Substitutions in a nanobody directed at a bacterial MoaD/ThiS family protein

The nanobody covers a largely helical surface of a bacterial MoaD/ThiS family protein, together with adjoining strand and loop residues. Aromatic and aliphatic side chains make up most of this surface, alongside acidic residues and serines. All structures and outcomes reported here are computed predictions, plausible but untested by experiment.

Target sequence: MENFPKPIKIKIFYDKDLKEITQKNSEESIVSEGIYFIDLLYFIFSSYPEISKIFPPGKLGLLLNGERPNEFDILEDGDEVSLIGVKEVEETRWN

Starting nanobody sequence: DVQLVESGGGLVQPGGSLRLSCAASESISSILAIAWYRQGPGEQRELVAVIYNGGWIFYADSVKGRFTISRDNAKNMVYLLMSNLRPEDTAVYYCNRYRGEPWGQGTQVTVSS

Co-folded model of the target and the binder:
Amino acid sequence: MENFPKPIKIKIFYDKDLKEITQKNSEESIVSEGIYFIDLLYFIFSSYPEISKIFPPGKLGLLLNGERPNEFDILEDGDEVSLIGVKEVEETRWN
Amino acid sequence: DVQLVESGGGLVQPGGSLRLSCAASESISSILAIAWYRQGPGEQRELVAVIYNGGWIFYADSVKGRFTISRDNAKNMVYLLMSNLRPEDTAVYYCNRYRGEPWGQGTQVTVSS
């Protein structure tokens, strides 16, 4: 309460499977400086509960600035987060 | 409001194991995320592990591979199994809703030879 973290902007990108839930390709989120990557996930799962239901662990790819994040990475202004759905392992010979 | 009470702390030797328990007064099945935190002597409280209702689990780097968080919705319990304990794991451990308040009394874990 005595210290007020600065607001930062995070860009969130949703692939085609996640768009079915979010109804958008991307959005900009304003969060406090100093939060963890997993805090952003908490906000996303709170906003879109169906994401965690449809994409449990192993079915959702997460990227922070194009790379695999560490869970307790600290977010910085301008960071880009991508959510990529993998609903099932498809064993098709053509795709 | 849901009350979360920690237990299972104690004195252990380095390399030892201990299981902490977090008992809820009400159903935890609707709580999105529950976490364990710890606060060492003279330190700020830090996040140790988080378990989401959807099965997502996250650990601090300092405890990965040694600690295991789990939840049993039927028993309204959350657990933290701590293995290969080190003196730096000495702290009061708290269980709470992730990003929630207020805080319970915690349970003391002391790792000393």

Numbering is sequential along each chain and follows no antibody scheme. All substitutions are in the nanobody. Each candidate is built from, and compared with, the parent sequence, meaning the best design up to that point.

1. F58S replaces a CDR2 phenylalanine that lies against target I38, L41 and E71. Per the model, it probably impairs recognition of the target. The candidate cannot be placed reliably, perhaps because serine is too small and polar to cover this partly hydrophobic patch. F58 is retained.

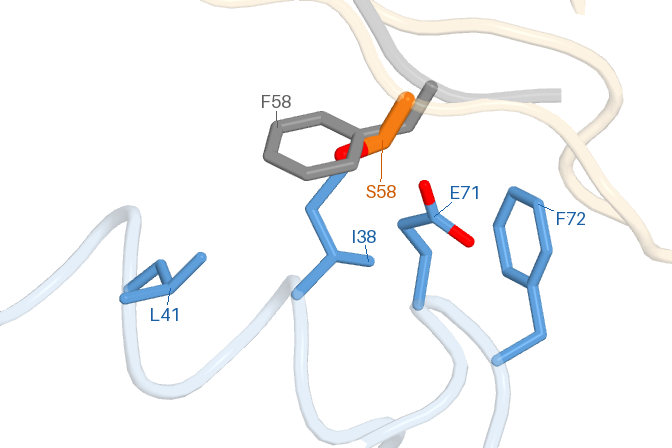
F58S, with the old side chain in gray, the new one in orange, and target I38, L41, E71 and F72 in blue. These views use one predicted model apiece and draw its polar contacts as dashes; some don't hold up in repeat predictions, and the text doesn't count them.

2. Y98N alters a CDR3 tyrosine that contacts target I38 and Y42 and hydrogen-bonds to D39. Predicted binding by the variant trails that of the parent sequence. No dependable binding geometry emerges. Asparagine may be too short to reach D39 while also covering the neighboring side chains. Y98 stays.

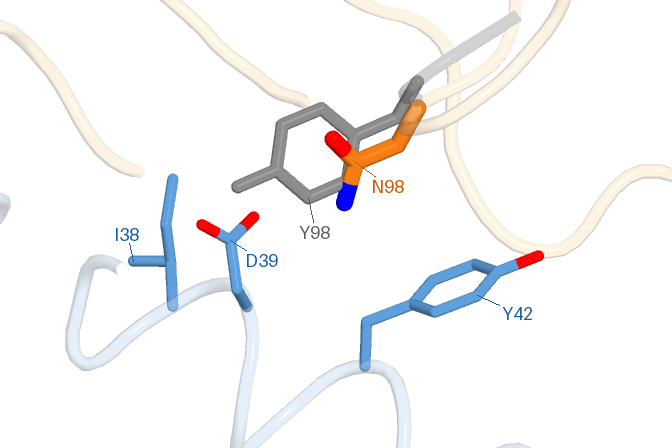
Y98N beside target I38, D39 and Y42.

3. Y52F removes the hydroxyl from a CDR2 tyrosine that hydrogen-bonds to the backbone of target I38 and rests against Y42 and F45. The computed outcome for engagement of the target is an improvement. F52 keeps the aromatic contacts without the hydrogen bond, suggesting that the bond does not repay the cost of burying a polar group here. Y52F is carried forward.

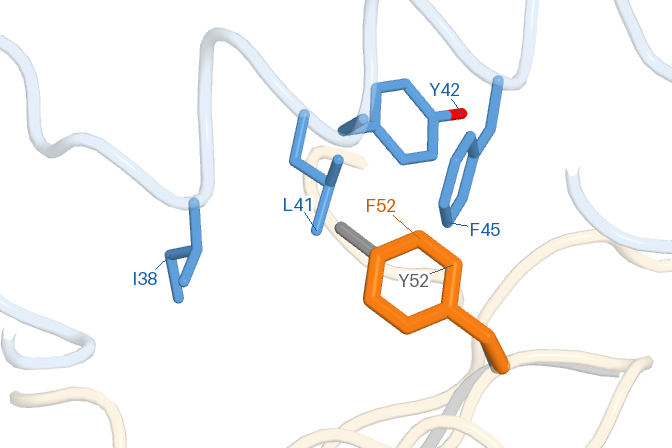
Y52F among target I38, L41, Y42 and F45.

4. I57K changes a CDR2 isoleucine that has no consistent contact with the target. According to the model, it probably enhances recognition. K57 only grazes target E71, so direct contact explains little. Longer-range attraction to that glutamate, or better solvation than isoleucine allows, may contribute. I57K joins the parent sequence.

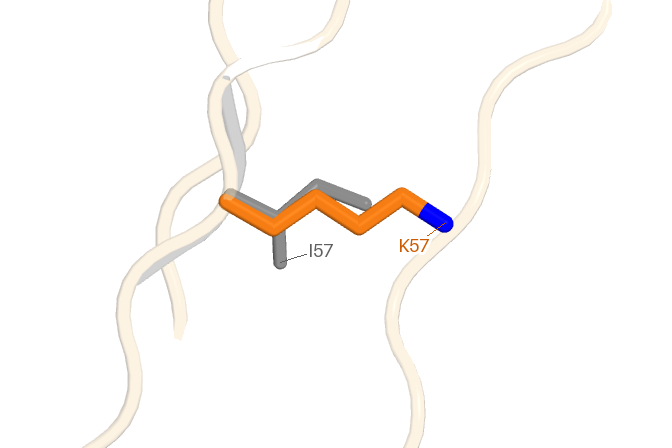
I57K, with no target residue near enough to be drawn.

5. Y98R replaces the tyrosine that lies against target I38, D39 and Y42 and hydrogen-bonds to D39. Modelled binding falls far behind that of the parent sequence. R98 merely brushes Y42 and forms no salt bridge with D39. A complementary charge apparently cannot make up for the fit of the ring, and Y98 is kept.

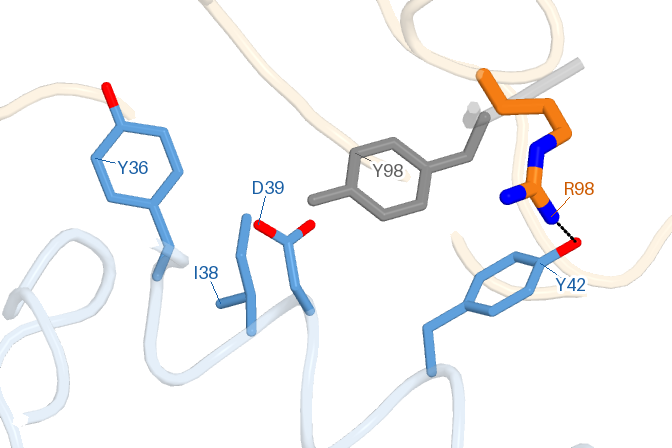
Y98R with target Y36, I38, D39 and Y42.

6. L32P alters a CDR1 leucine in contact with target Y42, F45 and S46. The predicted result for engagement is a loss. P32 keeps Y42 and S46 but no longer reaches F45, and nanobody A60 leaves target F72. Nanobody F52 gains contact with target L41, while hydrogen bonds link the nanobody N53 backbone to target S52 and nanobody W56 to the target F55 backbone. Reduced coverage of F45, or proline's constraint on the loop, may outweigh these gains. The substitution is dropped.

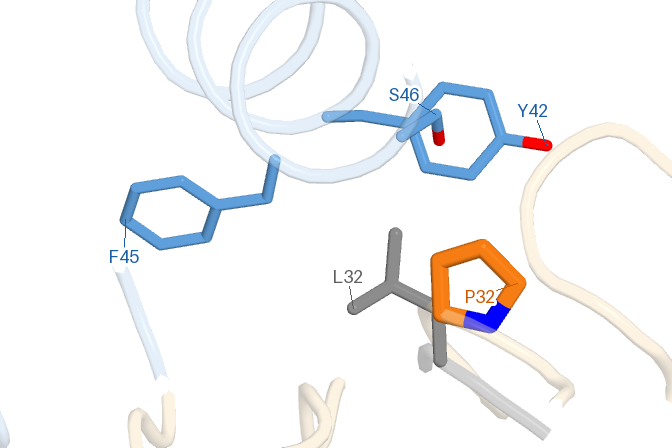
L32P facing target Y42, F45 and S46.

7. F52M exchanges the ring that rests on target Y42 and F45 for a flexible thioether. The model indicates that it probably enhances recognition. M52 touches the same residues, so the contacts alone do not explain the gain. Methionine may adapt more closely to the target rings while keeping the site nonpolar. M52 is carried forward.

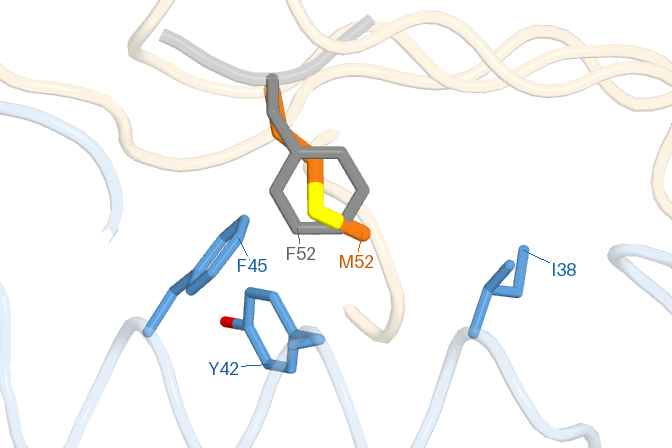
F52M next to target I38, Y42 and F45.

8. M52E puts a carboxylate in place of the methionine contacting target Y42 and F45. Binding by the variant is predicted to trail that of the parent sequence by a wide margin. The model finds no reliable arrangement of the complex. Glutamate resembles methionine in length, which points to burial of its charge as the likely cost. M52 remains.

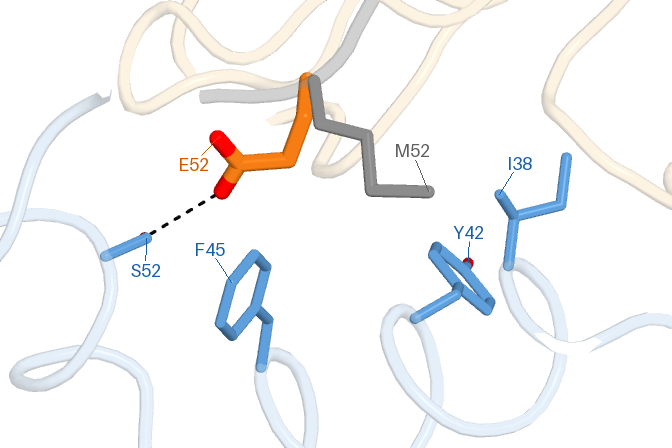
M52E with target I38, Y42, F45 and S52.

9. L32V/Y59W changes the leucine on target Y42, F45 and S46 and a CDR2 tyrosine that only skims E71 and F72. The modelled outcome for engagement is an improvement. V32 retains the leucine's partners, and W59 stays as peripheral as the tyrosine. Nanobody V50 and M52 gain contact with target I38, while nanobody A60 loses target F72. The interface may settle a little differently, but this candidate alone cannot assign the benefit to either substitution. Both enter the parent sequence.

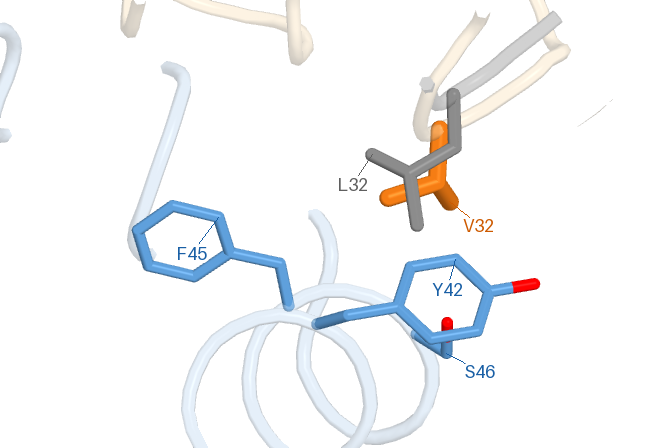
L32V beside target Y42, F45 and S46.

10. W56L replaces a CDR2 tryptophan that contacts target F45, P56, P57, L60 and L62 and hydrogen-bonds to the F55 backbone. Per the model, it probably impairs recognition severely. The candidate has no well-defined placement on the target. Leucine is hydrophobic but presumably too small to span this site, and its side chain cannot donate a hydrogen bond. W56 is retained.

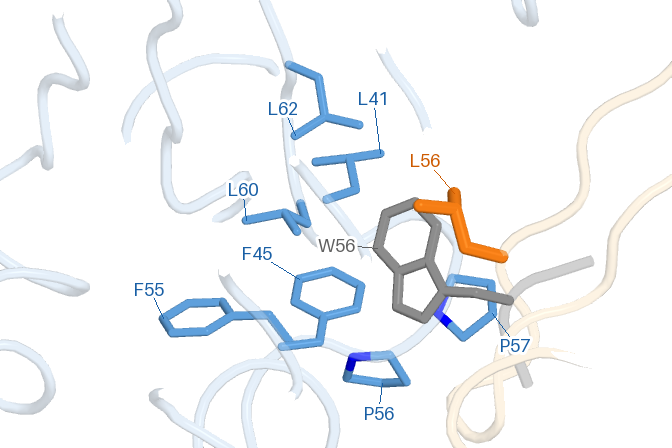
W56L among target L41, F45, F55, P56, P57, L60 and L62.

11. V32I/Y98F alters the valine on target Y42, F45 and S46 and the tyrosine that hydrogen-bonds to D39 and touches Y42. Predicted binding falls short of that of the parent sequence. I32 contacts only Y42, and F98 lies against I38, D39 and Y42 without the hydrogen bond. Nanobody R99 also loses contact with target Y42 and F43. Either the added bulk at position 32 or the missing hydroxyl could be responsible, and neither substitution is kept.

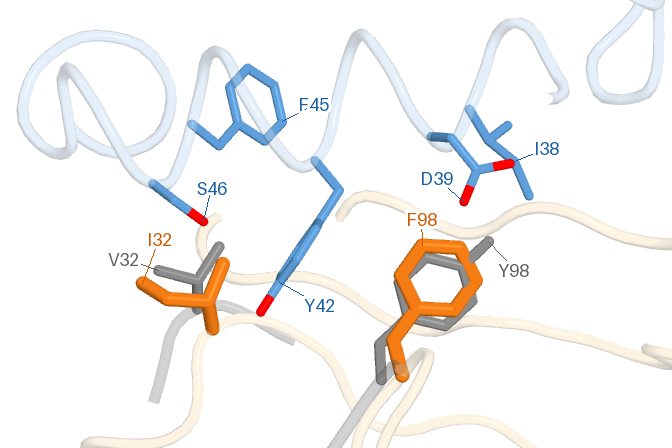
V32I/Y98F with target I38, D39, Y42, F45 and S46.

12. F58N substitutes an amide for the ring covering target I38, L41 and E71. The computed outcome for engagement is a large loss. The placement is too uncertain to assign new contacts. Together with F58S, the result suggests that this patch favors a large nonpolar side chain over a small polar one. F58 stays.

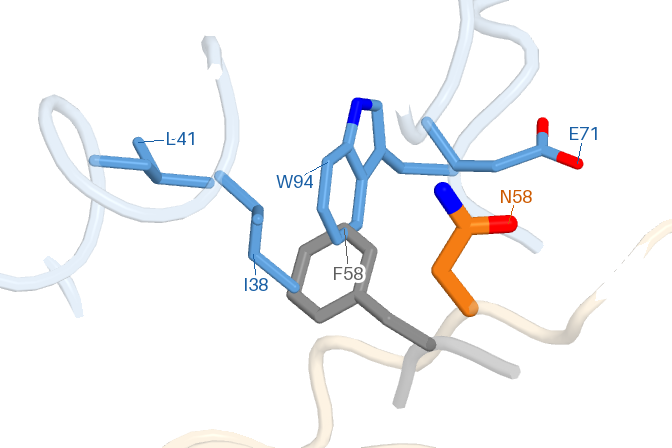
F58N near target I38, L41, E71 and W94.

13. Y98Q replaces the tyrosine that hydrogen-bonds to target D39 and leans on Y42. In the model, it probably impairs recognition greatly. Yet Q98 preserves both interactions and adds a hydrogen bond to the target I38 backbone, while nanobody L47 and A60 gain contact with target Y36 and F72, respectively. These contacts do not account for the result, although the rigidity and breadth of an aromatic ring may matter. Y98 remains.

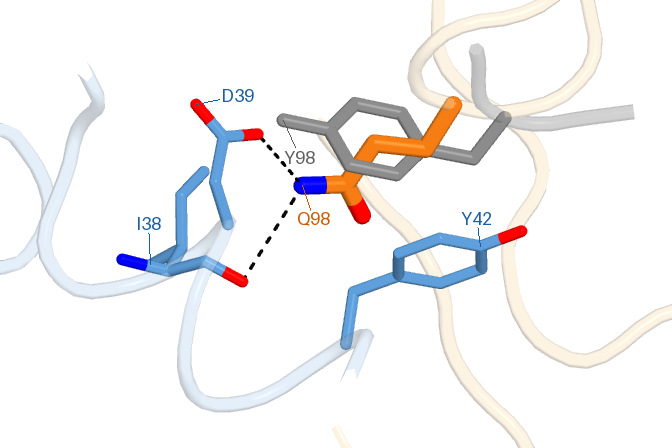
Y98Q alongside target I38, D39 and Y42.

14. W56F shrinks the ring system that spans target F45, P56, P57, L60 and L62 and hydrogen-bonds to the F55 backbone. Binding is expected to trail that of the parent sequence. F56 keeps most contacts and adds target S52, but loses L62 and the hydrogen bond. Target I38 gains contact with nanobody Y98 and loses it with nanobody V50. The penalty is milder than for leucine, suggesting that a phenyl ring partly stands in for the indole. W56 is kept.

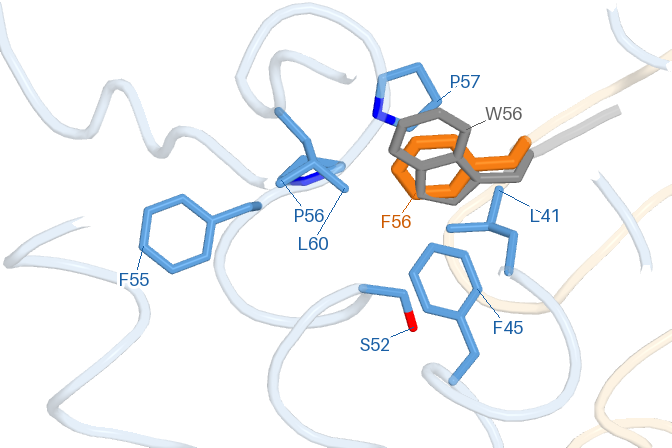
W56F among target L41, F45, S52, F55, P56, P57 and L60.

15. A33D changes a CDR1 alanine that sits against target Y42. The predicted consequence for engagement is a large loss. No trustworthy bound arrangement is obtained. Aspartate probably brings both excess volume and a poorly solvated charge up against the target ring. A33 is retained.

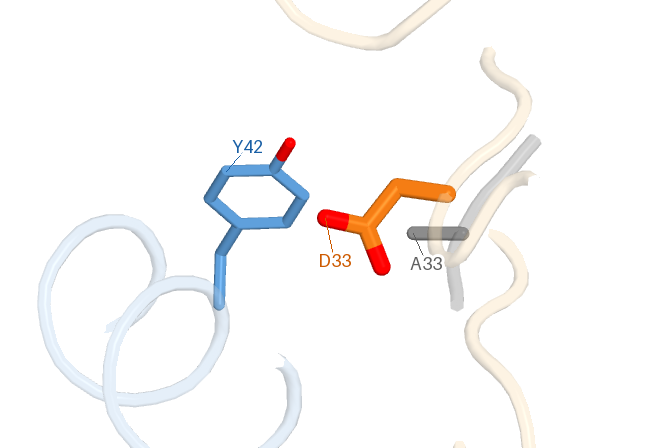
A33D next to target Y42.

16. V32L restores the original leucine in place of the valine contacting target Y42, F45 and S46. Per the model, it probably impairs recognition. L32 touches the same residues, and nanobody A60 regains target F72. Because W59 is unchanged, this comparison isolates a predicted benefit of valine in this background. The contacts do not reveal why, though the shorter side chain may fit the helix more comfortably. V32 stays.

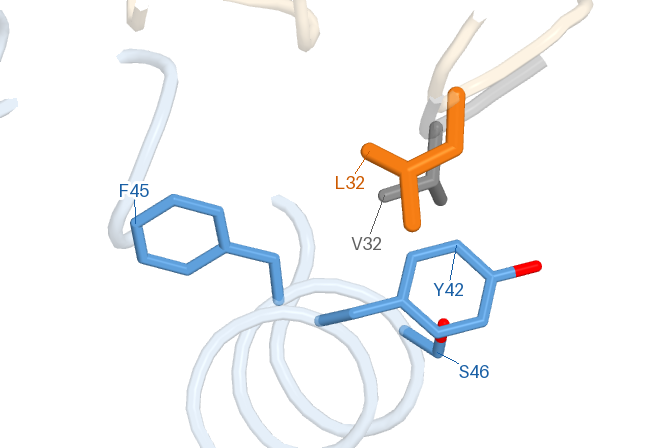
V32L facing target Y42, F45 and S46.

17. A33V enlarges the alanine lying against target Y42 without adding charge. Computed binding lags far behind that of the parent sequence. The model cannot settle on a position for the nanobody. Since nonpolar valine and charged aspartate both fare badly, limited room is the likeliest shared cause. A33 remains.

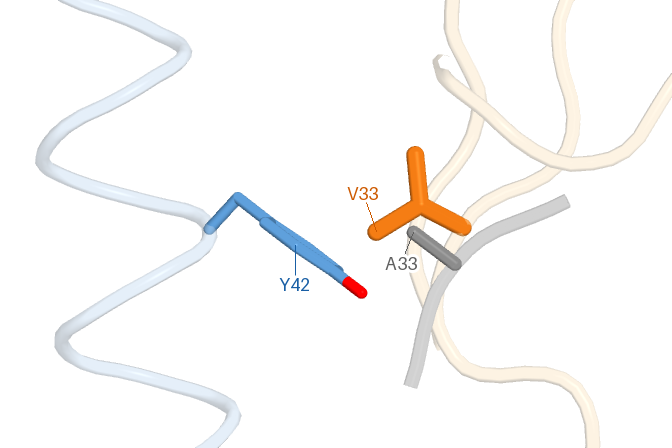
A33V beside target Y42.

18. G55F/R99N replaces a CDR2 glycine that grazes target P57 and a CDR3 arginine that forms a salt bridge with D39 and contacts Y42 and F43. The modelled outcome for engagement is a large loss. Nanobody F55 still only skims P57, and N99 retains just a marginal contact with D39. Loss of the arginine's interactions is a plausible cause, but replacing glycine may also strain CDR2, and the effects cannot be separated. Neither substitution is carried forward.

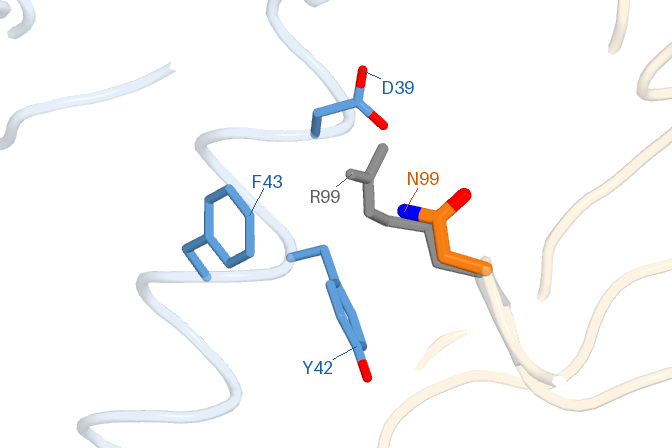
R99N with target D39, Y42 and F43.

The best design overall is candidate 9, which carries L32V/Y52M/I57K/Y59W relative to the starting nanobody. It is predicted to engage the target far better than the start, and its interface is modelled with confidence.

Final nanobody sequence: DVQLVESGGGLVQPGGSLRLSCAASESISSIVAIAWYRQGPGEQRELVAVIMNGGWKFWADSVKGRFTISRDNAKNMVYLLMSNLRPEDTAVYYCNRYRGEPWGQGTQVTVSS

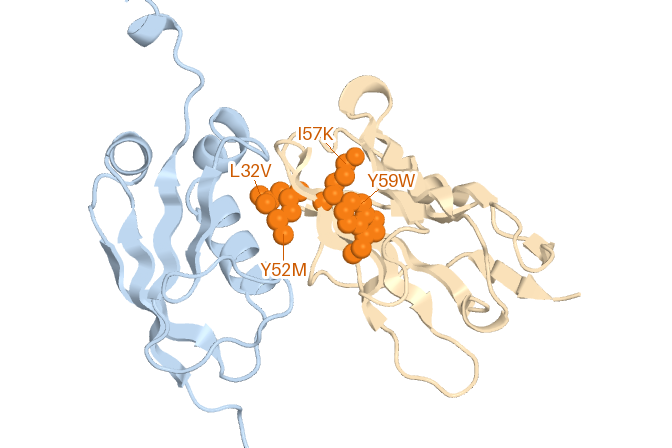
The whole final complex, with the target in pale blue, the nanobody in pale orange and the side chains that differ from the start as orange spheres.

The predictions favor a binder that covers the target helix around I38, Y42 and F45 with closely fitted nonpolar side chains. In CDR1, this means a compact valine at position 32 and a small alanine at position 33. In CDR2, position 52 does best with methionine, followed by phenylalanine and then tyrosine, while position 58 favors phenylalanine over target I38 and L41. Position 56 favors tryptophan, which reaches from target F45 to L62 and hydrogen-bonds to the F55 backbone. Nanobody V50 and L47 add contacts with target I38 and F72, although neither position is varied.

The favored polar interactions center on the target's acidic residues. Nanobody Y98 and R99 each pair with target D39 while also lying against Y42. Tyrosine outperforms every single replacement tried at position 98, whereas support for R99 comes only from a combined substitution. Target E71 forms a salt bridge with nanobody K64, and a nearby lysine at position 57 is preferred to isoleucine. The separate contribution of W59 is unresolved.

The predictions disfavor acidic residues at nanobody positions 33 and 52, added bulk at 33, proline at 32, smaller side chains at 56, and polar, nonaromatic replacements at 58 and 98. On this surface, the size, shape and nonpolar fit of a side chain appear to be better guides to predicted binding than additional hydrogen bonds.